The target was a putative quinol monooxygenase from Cupriavidus.

Target sequence: MHAVVVTIEVLPEKRNAFRDAILTNAAQSLAIEPGCFTFDVLESPTEPAFLLYEIYRDAAAFKDHLAMRHFHDFDRATSAWLVSKKVAEYGRLESERLESKP

Starting minibinder sequence: GPEEREIARLQGQIDATIARLADRAARAGDSPADRELKEFVYHAQREWPAIKRMAAYMTGKGKMEPVLDVLRAFLSRTLGMEAR

Predicted complex (target, then binder):
């Protein structure tokens, strides 16, 4: 599996609008993309900052995500609100051994 | 309103379809098709609770059309697996 960690800071006055936009994009990614398995959105309690934890089947599935219309719509709507954005990619180890117990 | 009723209906369909797939997966063997079903169910059971929470948030913000689109897309994936 392929993991992506995104850290984002936004203009303070855009915090609520960004939260709405990212949760919409997260729901679309999970529902539409067969290769998107996790899209967790974390929000800082003190800063207008977010952490995204995303799991994809593989790097190709992440590349497919970046080509999706819902991603482009999100990116276009939010790009002017960003103060900073950092993307880090990781290979996830031993993912096939996880038990399916919700 | 009519959007809320449709949202509830779609959620009920998704709930029921995942439950039927999970029951089928629990009785499946080890064929390639059986492994595909088991993998689908494993991920869908994790994805669906997250989708439900996000849909509830979006509904509370009055964003009904995006919620319907999300639920229809996910239902289509679950029904597609069931038809196999």
């Amino acid at each position: 599996m392929h993991a992506v960690v995104v850290t984002i800071e936004v203009l303070p006055e855009k915090r609520n609008a960004f939260r709405d936009a990212i949760l919409t994009n997260a729901a679309q990614s999970l529902a539409i993309e067969p290769g998107c398995f996790t899209f967790d959105v974390l929000e800082s309690p003190t800063e207008p900052a977010f952490l995204l934890y995303e799991i994809y089947r593989d790097a190709a599935a992440f590349k497919d995500h970046l080509a999706m219309r819902h991603f482009h719509d999100f990116d276009r709507a939010t790009s002017a609100w960003l103060v900073s954005k950092k993307v880090a990619e990781y290979g996830r180890l031993e993912s096939e051994r996880l038990e399916s117990k919700p | 309103g009519p959007e809320e009723r449709e949202i509830a209906r779609l959620q009920g369909q998704i709930d029921a379809t995942i439950a039927r797939l999970a029951d089928r997966a629990a009785r499946a063997g080890d064929s390639p098709a059986d492994r595909e079903l088991k993998e689908f169910v494993y991920h869908a059971q994790r994805e669906w609770p997250a989708i439900k929470r996000m849909a509830a948030y979006m509904t509370g913000k009055g964003k009904m059309e995006p919620v319907l689109d999300v639920l229809r897309a996910f239902l289509s994936r679950t029904l597609g697996m069931e038809a196999r």

Every verdict on binding is a prediction drawn from a modeled interface, with structures and outcomes alike computed rather than measured.

The first step, M54->F in the binder's second helix, was favored by the calculation. The methionine had rested against target A26, A27 and L30, whereas the phenylalanine lay over L23, T24 and A27, further along the same target helix. A broad, rigid ring probably covered this surface better than a flexible chain did. Binder K61 also gained a salt bridge to target D20, while binder E47, Y57 and M58 lost their packing against target F37, R19 and T24, respectively. The F54 design became the running best.

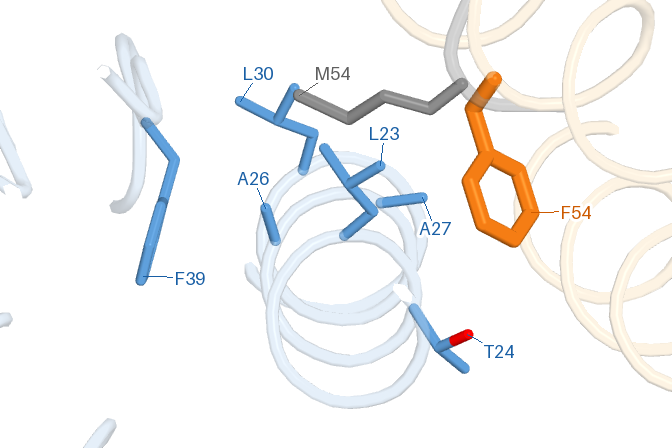
M54->F is shown with the old side chain in gray, the new one in orange, and target L23, T24, A26, A27, L30 and F39 in blue. These views use one predicted model apiece and draw its polar contacts as dashes; the text goes by what most predictions agree on, which may be fewer bonds.

Step two made I51->D, also in the second helix, and was predicted to bind far worse. The isoleucine had sat against target L30 and A31, and with aspartate the binder could not be placed reliably on the target. The likely cause was the cost of burying a charge against nonpolar side chains, and the edit was dropped.

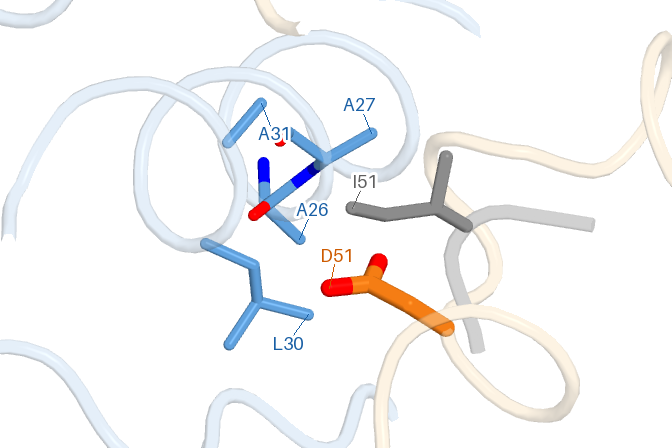
I51->D is overlaid on the earlier design's pose, beside target A26, A27, L30 and A31.

In step three, G80->A in the third helix left the prediction about the same. Neither residue kept a steady contact with the target. Binder R77 picked up packing against target I32 to no evident benefit, and G80 stayed.

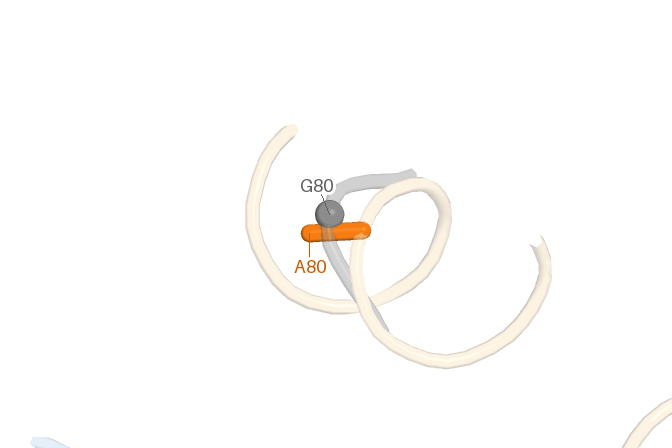
G80->A is shown with no target residue near enough to draw.

The calculation was indifferent to step four, E39->D in the second helix. The shorter acid preserved the salt bridge to target K101 and added contact with P102. Either side chain apparently reached the lysine well enough, and the running best kept E39.

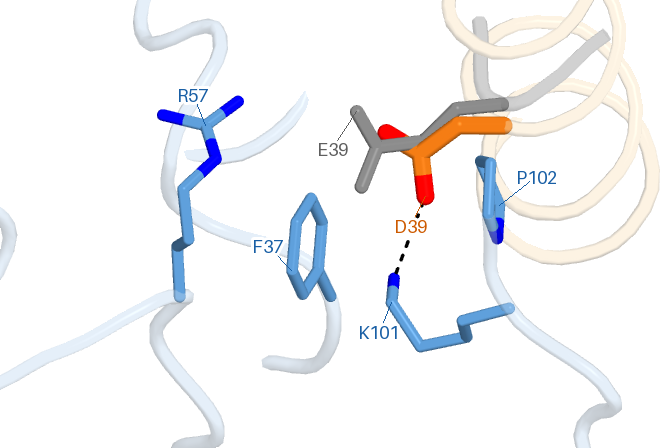
E39->D is shown with target F37, R57, K101 and P102.

Step five, Y57->N in the second helix, was disfavored. The tyrosine had hydrogen bonded to target D20 while leaning on L23, but asparagine only grazed L23. Although asparagine can donate hydrogen bonds, it probably lacked the reach and nonpolar surface to do both jobs. A new contact between binder M58 and target D20 did not compensate, so Y57 remained.

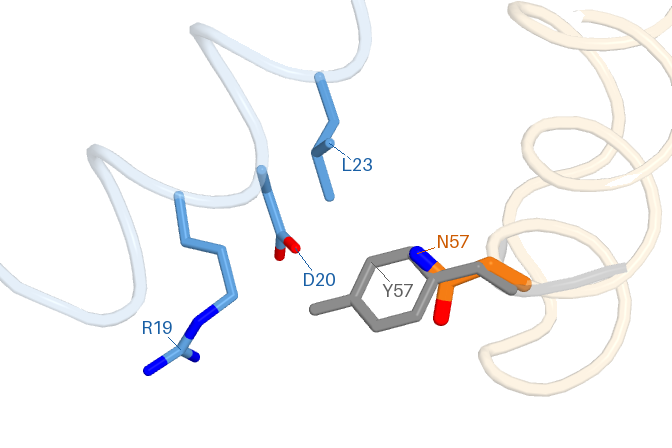
Y57->N is shown beside target R19, D20 and L23.

Step six combined Y42->I + F54->M in the second helix and was strongly disfavored by the calculation. Position 42 had no lasting target contact before or after. The restored methionine returned to target A26, A27 and L30, and binder M58 regained target T24, while binder K61 and K63 both lost salt bridges to target D20. This partly mirrored the first step and suggested that losing the ring mattered, although a contribution from Y42->I could not be excluded. Neither edit was kept.

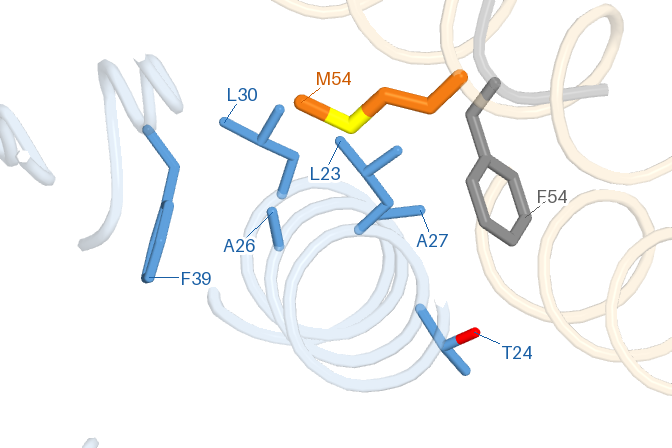
F54->M is shown with target L23, T24, A26, A27, L30 and F39.

With Y42->V + K61->M, both in the second helix, step seven was predicted to bind much worse. Position 42 again had no steady partner. Binder K61 had paired with target D20, which the uncharged methionine merely brushed. The lost salt bridge was a plausible cause, but this step and the previous one both put a beta-branched residue at 42, which can destabilize a helix. The effects could not be separated, and both edits were discarded.

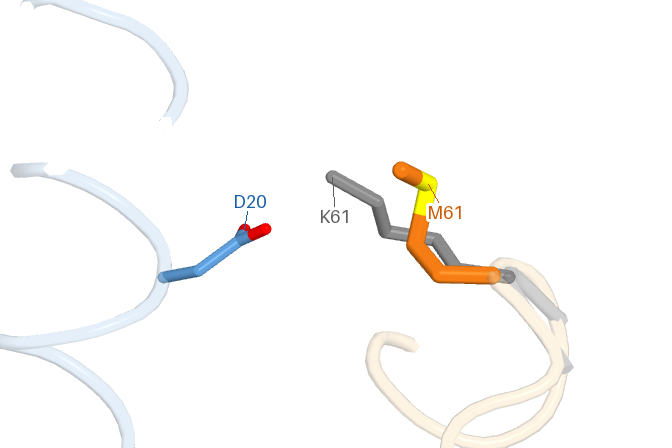
K61->M is shown next to target D20.

Step eight tried Y42->H alone and came out level with the running best. Histidine, like tyrosine, formed no steady target contact, though binder R46 gained a hydrogen bond to target T38. Tyrosine was therefore not required here, which still left open whether isoleucine or valine was harmless. The edit was not adopted.

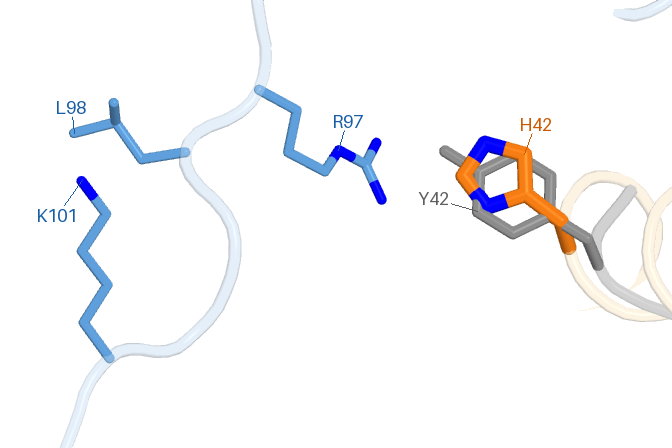
Y42->H is shown with target R97, L98 and K101.

Predicted binding fell sharply in step nine, R46->Q + R77->I. Position 46, in the second helix, had no stable target contact in either form. R77, in the third, had hydrogen bonded to the backbone of target L30 and A31, whereas isoleucine only skimmed A31 and I32. Carbonyls near the end of a helix are often free to accept hydrogen bonds, which an isoleucine side chain cannot supply. That made R77->I the likelier cause, though it was not tested alone. New packing of binder E47 on target L30 and binder A73 on target I32 did not offset the loss, and the pair was rejected.

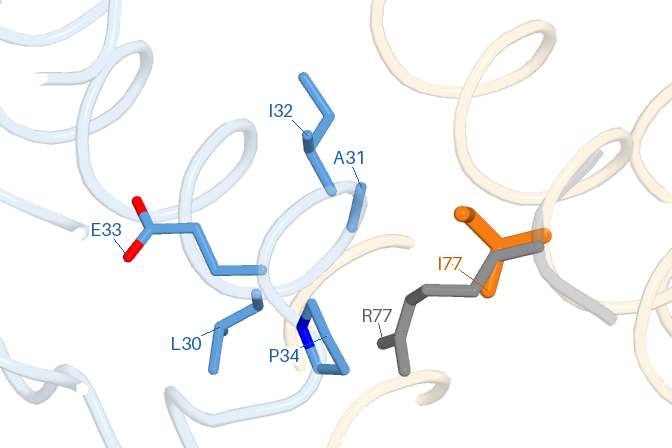
R77->I is shown with target L30, A31, I32, E33 and P34.

Step ten, K38->R in the second helix, made no appreciable difference to the prediction. The lysine had lain against target P102, and the arginine found no consistent partner. That contact seemed to contribute little, and the running best was unchanged.

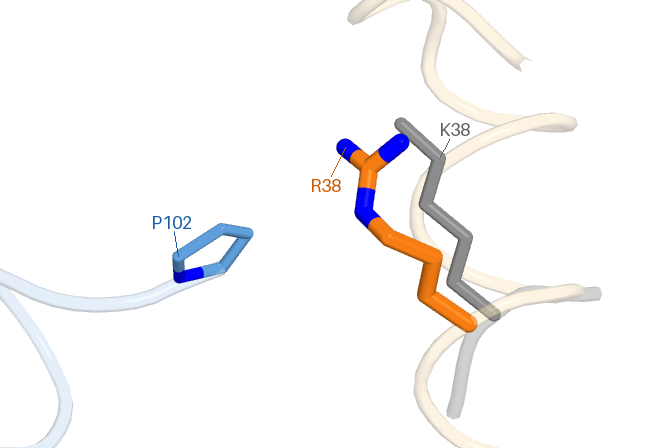
K38->R is shown near target P102.

Step eleven introduced E47->K + G60->P in the second helix and was predicted to bind better. The glutamate had made only glancing contact with target L30, C36 and F37. The lysine packed against L30 and hydrogen bonded to the backbone of L30, E33 and C36, plausibly because carbonyl oxygens suit a donor better than an acid. Position 60 had no steady target contact either way, but proline could have altered the local backbone, so neither edit earned sole credit. Elsewhere, binder Y57 regained target R19, binder T78 bonded to the backbone of target A31, and binder R77 lost its bond to target L30. Both edits joined F54 in the running best.

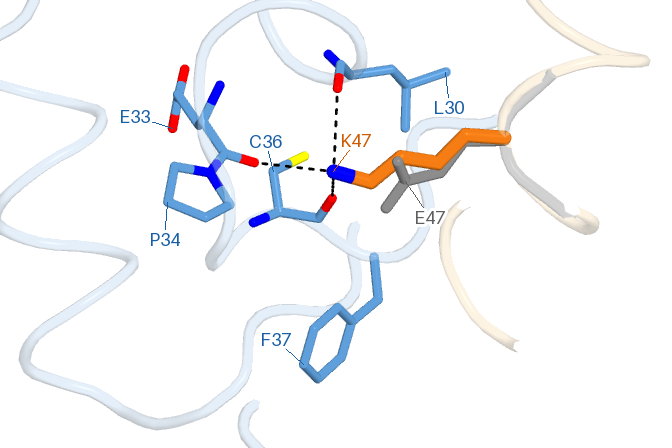
E47->K is shown with target L30, E33, P34, C36 and F37.

In step twelve, F54->L was heavily disfavored. Leucine still met target L23 and A27 but no longer reached T24. Being hydrophobic was evidently not enough at this position, and the larger, flat ring probably fitted the helix surface more closely. F54 was retained.

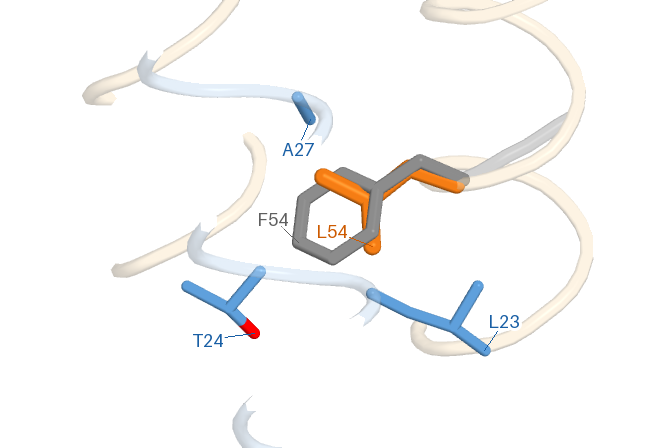
F54->L is shown against target L23, T24 and A27.

Step thirteen, H43->M + F54->L in the second helix, was predicted to bind far worse. Methionine lay against target F37 as histidine had, and binder M58 gained contact with target D20. This time the leucine touched L23, T24 and A27, just as the ring did, so the contacts did not explain the drop. Since F54->L had been costly alone, it was the probable cause, perhaps through a poorer fit to the same residues. Both edits were set aside.

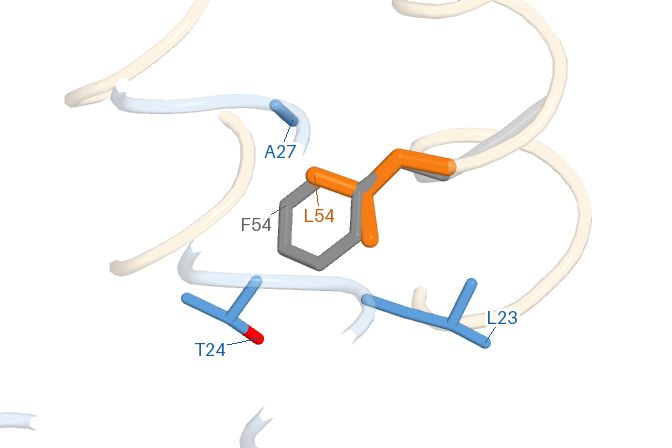
The F54->L edit of this pair is shown with target L23, T24 and A27.

K63->R, in the binder loop between the second and third helices, was neither favored nor disfavored in step fourteen. Arginine maintained the salt bridge to target D20, suggesting that either positive side chain could serve. The running best kept its lysine.

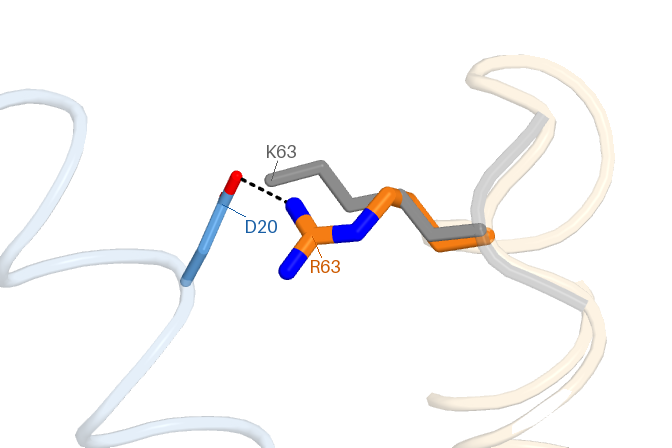
K63->R is shown beside target D20.

Step fifteen made K47->R, which the calculation disfavored. Arginine kept the packing on target L30 and the hydrogen bond to the C36 backbone, but lost the bonds to L30 and E33. With the charge unchanged, its bulky, planar tip may have fitted less comfortably among these carbonyls than lysine's compact amine. K47 stayed.

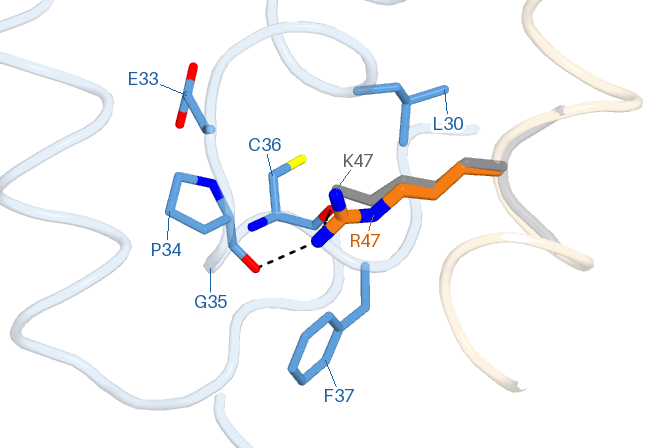
K47->R is shown with target L30, E33, P34, G35, C36 and F37.

For step sixteen, P66->Y + V70->E in the third helix, the prediction was much worse. P66 had made no steady target contact, while V70 had nestled against target A27 and Q28. The variant gave no trustworthy binding arrangement, so its contacts could not be read. A charge in place of the packed valine may have disrupted the interface, though exchanging proline for a large ring could also have contributed. Neither edit was carried forward.

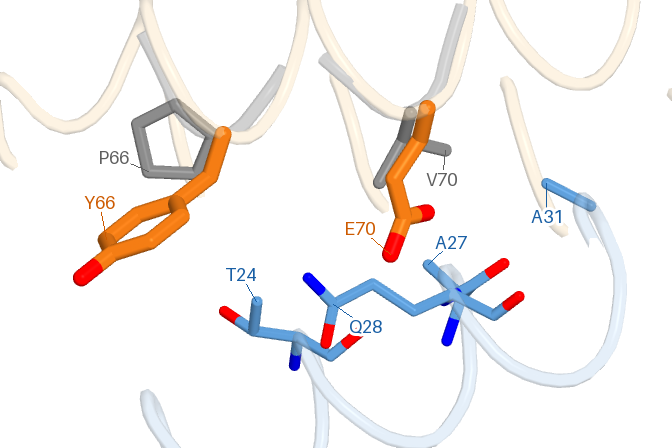
P66->Y + V70->E is overlaid on the earlier design's pose, with target T24, A27, Q28 and A31.

Step seventeen, F74->I in the third helix, was predicted to bind about as well as the running best. Both side chains contacted target A31. Binder R77 gained packing on target P34, while binder T78 lost its bond to the A31 backbone. Unlike position 54, this site seemed to accept an aliphatic residue in place of a ring, but without a gain F74 remained.

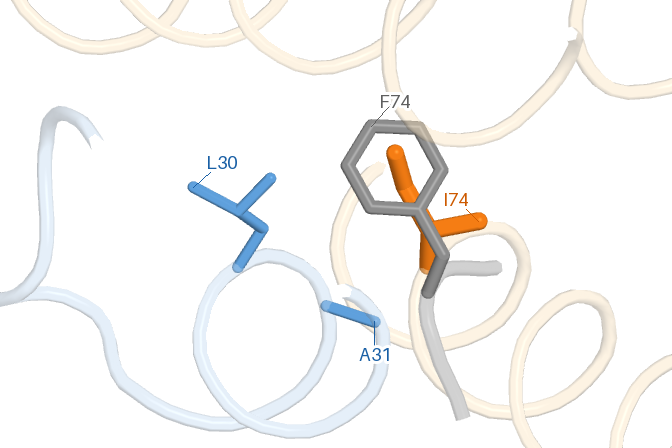
F74->I is shown next to target L30 and A31.

In step eighteen, K47->Q left predicted binding essentially unchanged. Of the lysine's contacts, glutamine kept only the hydrogen bond to the backbone of target C36. Binder R77 recovered its bond to target L30 and touched P34, and binder A73 met target A31, while binder Y57 lost target R19 and binder T78 lost its bond to A31. These shifts may have balanced out. A positive charge at 47 was thus dispensable, and arginine's poorer result probably reflected its shape more than its missing bonds alone. The running best kept K47.

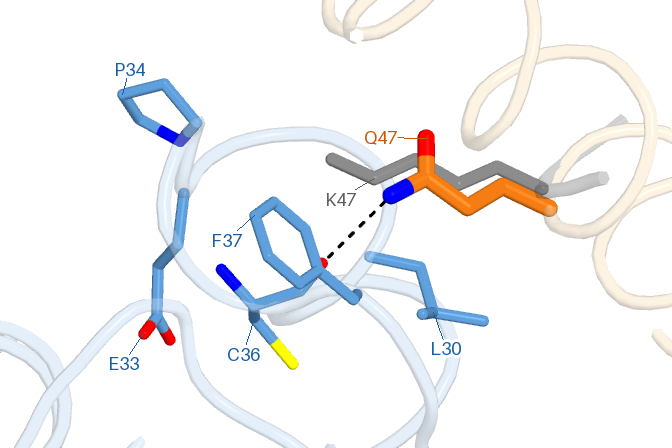
K47->Q is shown with target L30, E33, P34, C36 and F37.

The best design overall came from step eleven and carried E47->K + M54->F + G60->P. It was predicted to bind far better than the starting design, and its interface was modeled with confidence.

Final sequence: GPEEREIARLQGQIDATIARLADRAARAGDSPADRELKEFVYHAQRKWPAIKRFAAYMTPKGKMEPVLDVLRAFLSRTLGMEAR

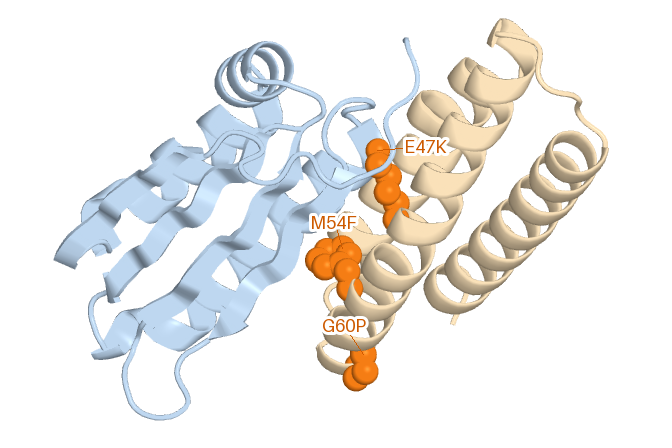
The whole final complex is shown with the target in pale blue, the binder in pale orange, and the side chains changed by E47->K + M54->F + G60->P as orange spheres.

Taken together, the predictions favored a binder that laid nonpolar side chains along the target helix from L23 to A31. The clearest preference was for phenylalanine at binder position 54, over both methionine and leucine. Binder I51 and V70 extended that surface, and position 74 accepted either phenylalanine or isoleucine.

At either end of this patch, the calculation favored polar partners. Target D20 was met by the hydroxyl of binder Y57 and by positive charges at 61 and 63, with lysine or arginine serving at 63. The target backbone from L30 to C36 suited a slim hydrogen bond donor, lysine or glutamine, at binder position 47. Binder R77 nearby also appeared worth keeping, although the evidence for it, as for K61, came from paired edits.

The designs that fared worse in the predictions included those with an acid on the nonpolar face, at 51 and probably at 70, those without the ring at 54 or 57, and the one with arginine at 47. The single edits tried at binder positions 38, 39, 42 and 80, outside the main patch, brought no predicted benefit.